# Mutating an antibody Fv against a threonyl-tRNA synthetase editing domain

Target, a TACK group protein containing a threonyl-tRNA synthetase editing domain: MRILLIHAEKFWWKVTKPVRIPIRDEITSENSEGEFENVLVAFTCVEADDEENFEEKCMKAVESIIEVSSRIGVKSVIIYPYAHLSNKLGGLETTIKILRIITTILSEKGLKVKQSPFGYYKEFILHCKGHPLSESLRVI

Starting Fv: VH: EVKLLESGGGLVQPGGSQKLSCAASGFIFSLDFMSWVRQAPGKGLEWIGEIDTDNSDINYTPSLKDKFIISRDNAKNTLYLQMSKVRSEDTALYYCARLGPHLGLYWGQGTTLTVSS VL: DIVMTQAAFSNPVTLGTSASISCRSSKSIVLSDGGNYLYWYLQKPGQSPQLLIYQASNRLSGVPDRFSSSGSGTDFTLRISRVEAEDVGVYYCAQDNRSSVTFGGGTKLEIK

Binder residues carry a VH or VL label, and unlabelled residues belong to the target. Numbering runs sequentially along each chain, with no antibody scheme.

The site ran from a strand (V15 to P18) into a loop mixing charged residues (R20, R24, E26) with nonpolar ones (I21, P22, I23, I27), and also took in L92 and E93 on a helix. All structures and outcomes here came from computation, with no affinities measured.

## CDR-H1 and the VL side of the site

Design 1, VH L31I with VL S61A/S99D, was predicted to be highly unfavorable for binding the target. In the starting Fv, the first baseline, VH L31 lay against V15 and I27, VL S61 made a backbone hydrogen bond to E93, and VL S99 had no regular partner. The variant could not be placed reliably, so its contacts offered no explanation.

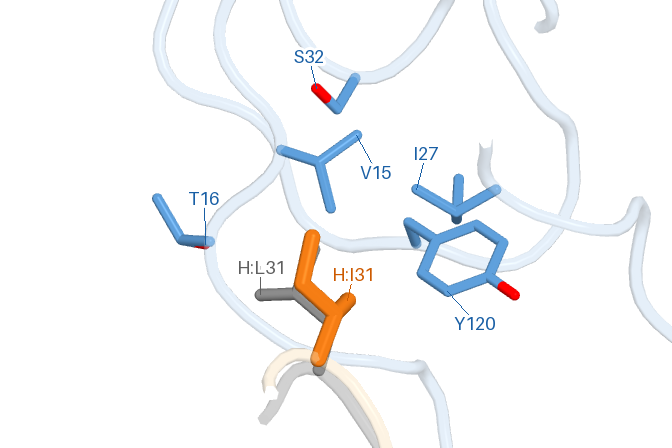
VH L31I near target V15 and I27, with the old side chain gray, the new one orange and target residues blue. The close-ups each come from a single predicted structure, whose polar contacts are dashed; the text follows the consensus of the predictions, so the two can differ.

For design 2, VH D32E with VL L60A, the predicted binding verdict was neutral. The longer acid kept the salt bridge to R24, while alanine gave up faint contacts with I23 and E93. The pose shifted, adding backbone hydrogen bonds from VH G100 and VH P101 to R24 but separating VL Y54 from I23. These changes may have cancelled, and the baseline stayed.

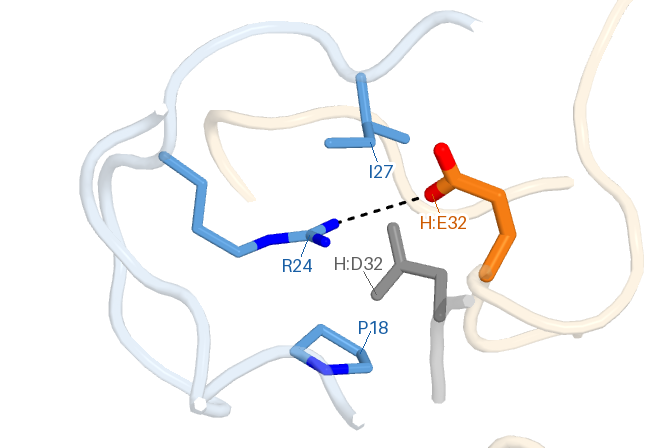
VH D32E beside target P18, R24 and I27.

Design 3 set VH D32G/F33W and VL Y54F against the baseline, which held a large advantage in predicted binding. Glycine removed the acid paired with R24, tryptophan enlarged the ring on P18, and VL Y54 lost its hydroxyl beside P22, I23 and L92. No dependable pose emerged, and any of the three could have been responsible.

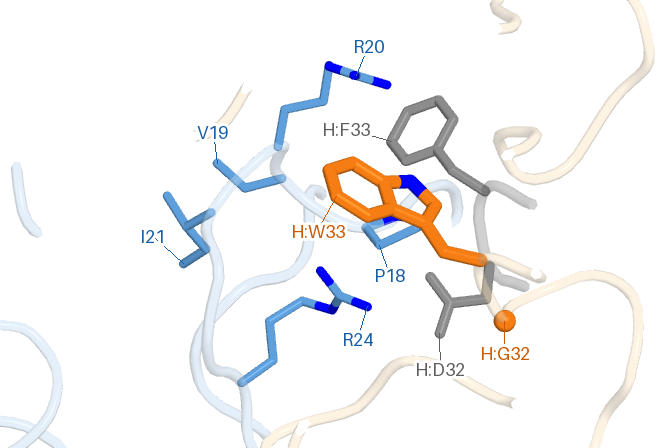
VH D32G/F33W with target P18, R20 and R24.

Once VH L31R/D32S and VL Y54F were introduced in design 4, the Fv became a much weaker predicted binder. Arginine brought charge to the nonpolar V15 and I27 patch, and serine could not form the R24 salt bridge. Both were only candidate causes, since the pose was uncertain and VL Y54 had changed too.

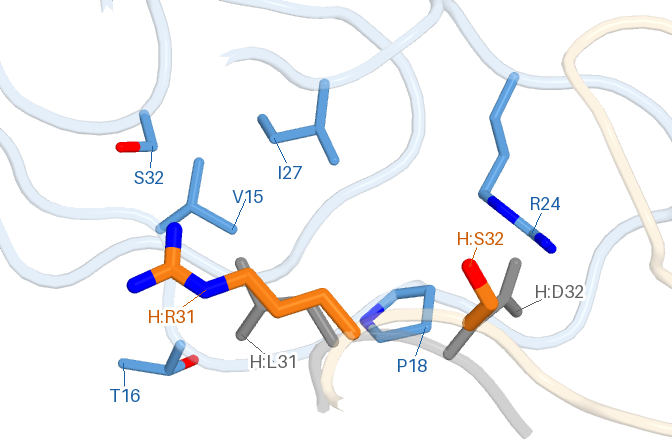
VH L31R/D32S near target V15, R24 and I27.

Design 5, VH F27L/L105K, came out as very unfavorable for modelled binding. Neither original residue had consistently touched the target, and the variant had no trustworthy pose. Contacts did not explain this, though the two residues may have supported the shapes of CDR-H1 and CDR-H3.

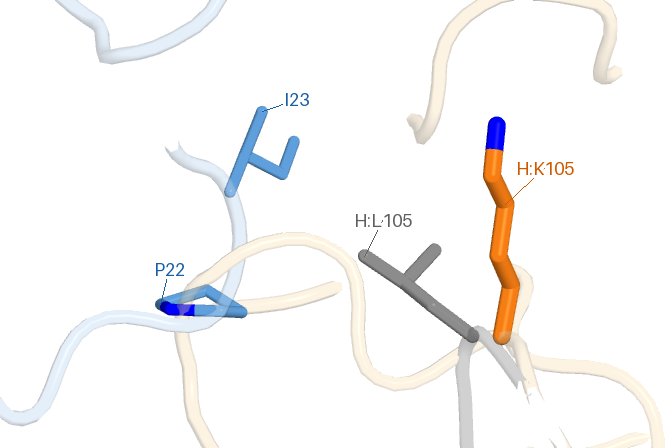
VH L105K laid onto the earlier design's pose, near target P22 and I23.

With VL R59N/S61R in design 6, the computed verdict on binding was neutral. VL N59 grazed E93 as the arginine had, and VL R61 kept the backbone hydrogen bond to E93, a kind of bond that often tolerates side-chain swaps. VH L99 added a backbone hydrogen bond to R24, but the starting Fv remained the baseline.

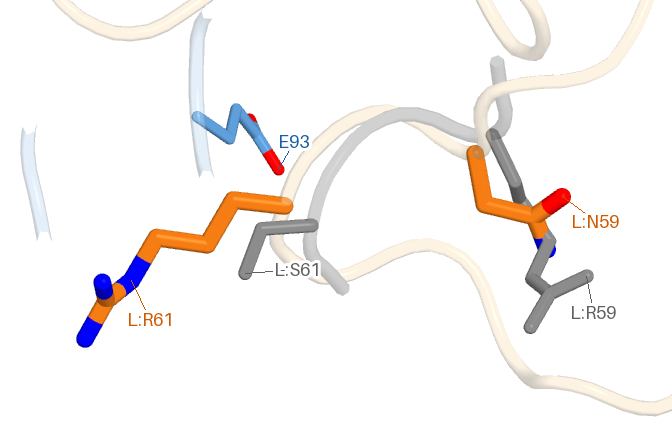
VL R59N/S61R beside target E93.

## Around target P18 to R24

Design 7, VH L103F with VL D96I/R98G, had the advantage over the baseline in predicted binding. VH L103 had only brushed P22, whereas phenylalanine lay across R20, I21 and P22. VL I96 gave up a salt bridge to R20, and VL G98 exchanged packing against R20 for a backbone hydrogen bond to it.

The pose shifted, with VH P101 bonding backbone to backbone with I23 and R24, and VL Q55 hydrogen bonding to the P22 backbone. A broad ring plausibly suited this stretch of loop, but no mutation was tested alone. All three entered the baseline.

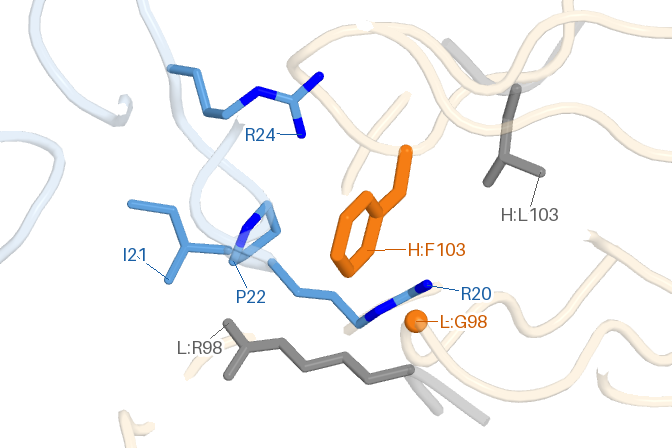
VH L103F and VL R98G near target R20, I21 and P22, with the old binder laid onto the new pose.

After VH F33V/D52Y/T53E went into design 8, the Fv was expected to bind far more weakly. In the baseline, VH F33 rested on P18 and R20, VH D52 paired with R20, and VH T53 touched P18. The variant had no reliable placement. Losing both ring and salt bridge while putting a charge beside proline probably disrupted this patch.

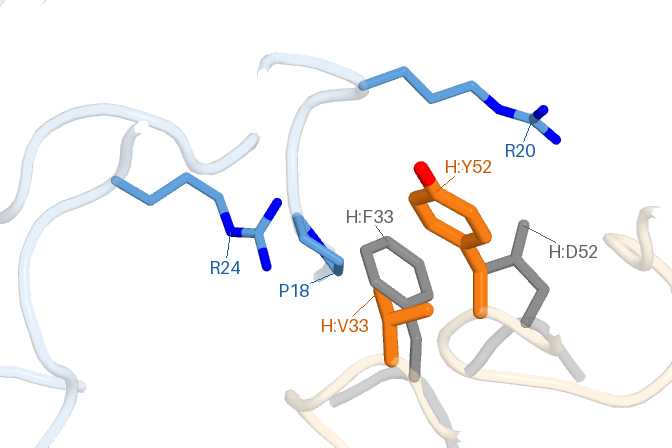
VH F33V/D52Y with target P18, R20 and R24.

Design 9, VH F33Y/D52L/P101Q, was computed to be strongly unfavorable for binding. A ring remained at VH 33, but leucine could not pair with R20. Glutamine replaced a rigid proline that had lain against R24 and E26, perhaps loosening the backbone bonds of CDR-H3. The pose was too uncertain to check either idea.

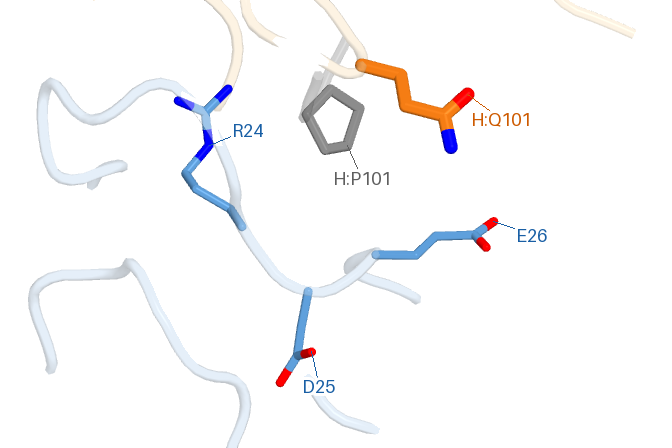
VH P101Q beside target R24, D25 and E26.

Looking at VH D32F/F33L in design 10, the predicted binding verdict was sharply unfavorable. A bulky ring replaced the acid facing R24, while leucine replaced the flat surface against P18 and R20. No convincing complex formed in the model. Every replacement of VH F33 so far had fared badly, though always alongside other mutations.

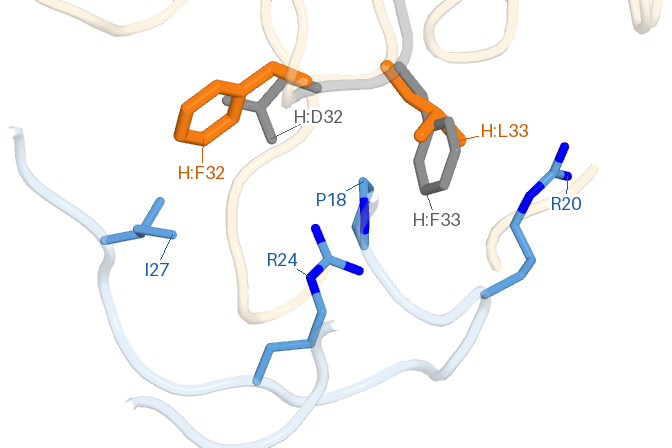
VH D32F/F33L near target P18, R20 and R24.

Design 11 compared VL Y37L/S99Y with the baseline, and the predicted binding advantage went to the variant. Leucine kept the P22 contact, suggesting that VL 37 did not need a ring. VL S99 had lacked a steady partner, but tyrosine reached R20. Aromatic faces suit arginine's flat, charged end, making that the likelier source of the gain. Both mutations were carried forward.

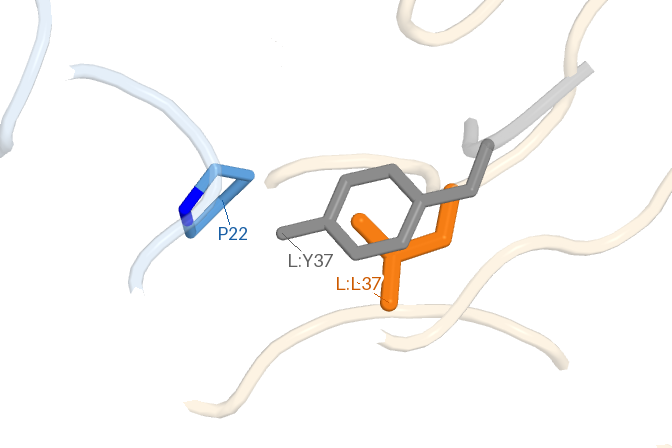
VL Y37L beside target P22.

Once design 12 introduced VH D32S and VL L60A, the Fv became a tighter predicted binder. Serine surrendered the R24 salt bridge, and VL 60 had no lasting contact before or after. Elsewhere, VL D33 gained a hydrogen bond to the E93 backbone, although this brought like charges close.

The contacts did not clearly explain the gain. VH D32S had also appeared in design 4, so its effect may have depended on its companions or on the pose. Both mutations joined the baseline.

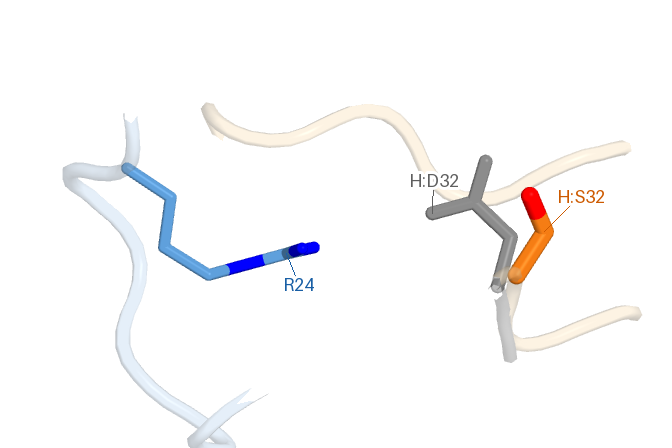
VH D32S beside target R24.

## CDR-H2, CDR-H3 and their neighbors

Design 13, VH L31D/P101H, was heavily unfavorable for predicted binding. Aspartate left V15 and I27 and only skimmed P18, as might be expected of a charge at a nonpolar patch. Histidine still met R24 but lost proline's E26 contact and I23 backbone bond. VH I28 also left I27 and T28, and VH R98 lost a salt bridge to E26. A new bridge from VH D57 to R20 evidently did not compensate.

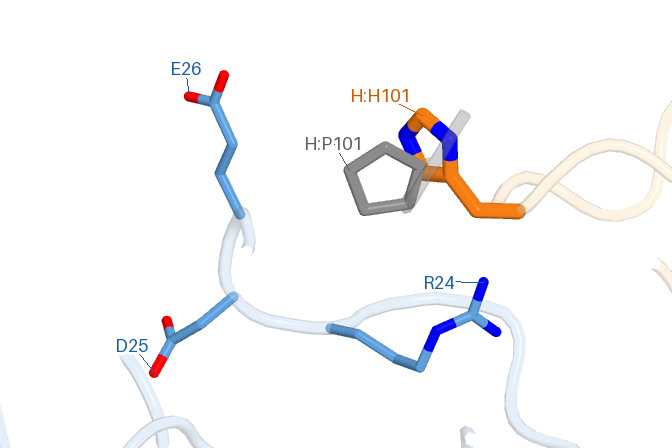
VH P101H with target R24, D25 and E26.

For design 14, VH D52G with VL L37F, the modelled binding verdict was unfavorable. VH D52 had formed salt bridges with K17 and R20, whereas glycine scarcely reached R20. VH D57 picked up R20, while VH L31 lost I27 and VL D33 lost its E93 bond. Since VL F37 still contacted P22, as leucine and tyrosine had, the missing acid seemed the likelier cause.

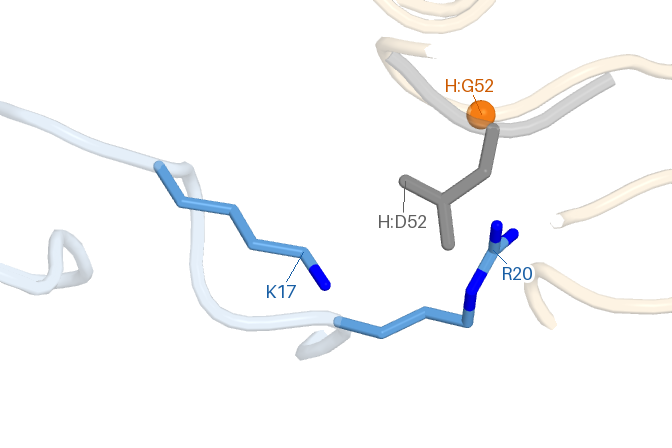
VH D52G near target K17 and R20.

Between design 15, VH P101H with VL Q55W, and the baseline, predicted binding favored the baseline. Locally the variant looked reasonable: histidine contacted R24, D25 and E26, with its backbone bond moved from I23 to R24, and tryptophan kept the P22 backbone bond while reaching I23. The cost may have lain elsewhere, as VH I28 and VH L31 came off I27 and the salt bridge from VH R98 to E26 broke.

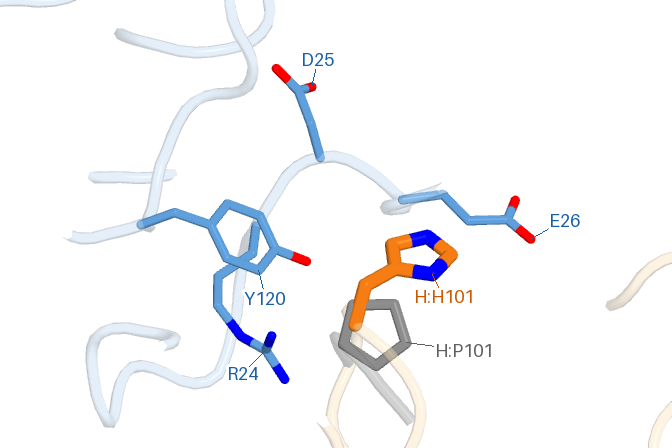
VH P101H among target R24, D25, E26 and Y120.

With VH L99A/P101L in place, design 16 became a far weaker binder in the prediction. VH 99 stayed marginal to R24, but VH L101 lost the I23 backbone bond and made only glancing contacts. The hold on I27 and the salt bridge from VH D52 to K17 also went, despite new contacts from VH G100, VH H102 and VL D33. This again suggested that proline helped seat the wider VH surface.

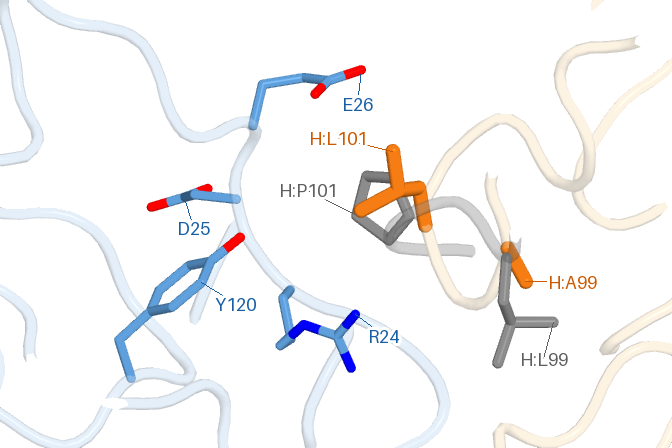
VH L99A/P101L near target R24, D25, E26 and Y120.

Design 17, VH D52G/L99W, was predicted to be severely unfavorable for binding. It removed the acid serving K17 and R20 and put a large ring where leucine had just grazed R24. The drop exceeded that of design 14, hinting that tryptophan added crowding, but there was no credible pose to confirm it.

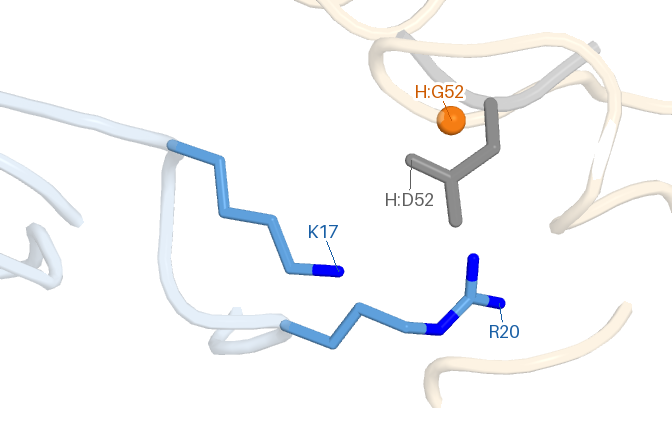
VH D52G beside target K17 and R20.

## The whole interface

The best overall was design 12, carrying VH D32S/L103F and VL Y37L/L60A/D96I/R98G/S99Y. Its predicted binding was far better than that of the starting Fv, and its interface was modelled with confidence.

Final Fv: VH: EVKLLESGGGLVQPGGSQKLSCAASGFIFSLSFMSWVRQAPGKGLEWIGEIDTDNSDINYTPSLKDKFIISRDNAKNTLYLQMSKVRSEDTALYYCARLGPHFGLYWGQGTTLTVSS VL: DIVMTQAAFSNPVTLGTSASISCRSSKSIVLSDGGNLLYWYLQKPGQSPQLLIYQASNRASGVPDRFSSSGSGTDFTLRISRVEAEDVGVYYCAQINGYSVTFGGGTKLEIK

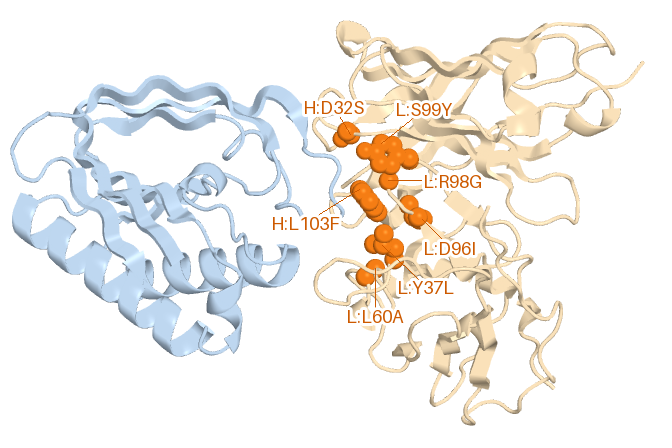
The final complex, with the target pale blue, the binder pale orange and side chains that differ from the start as orange spheres.

The predictions favored surrounding R20 with acids and aromatic rings. VH E50 and VH D52 supplied the salt bridges, the latter also reaching K17, while VH F33, VH F103 and VL Y99 supplied the rings and VL G98 a backbone hydrogen bond. Nonpolar patches suited uncharged partners: VH F33 and VH T53 at P18, VH F103, VL L31 and VL L37 at P22, and VH I28 and VH L31 at I27. Along the loop, the preferred arrangement had proline at VH 101 bonded to the I23 backbone, a hydrogen bond donor at VL 55 for the P22 backbone, and arginine at VH 98 opposite E26.

The predictions disfavored designs that put charge at VH 31, removed the acid at VH 52, replaced VH F33 or VH P101, or altered the noncontacting pair VH F27 and VH L105, although all of this evidence came from combined mutations. The salt bridges of VH D32 and VL D96 were both lost in improving designs, so the predictions favored a close fit along the target loop over keeping every charge pair.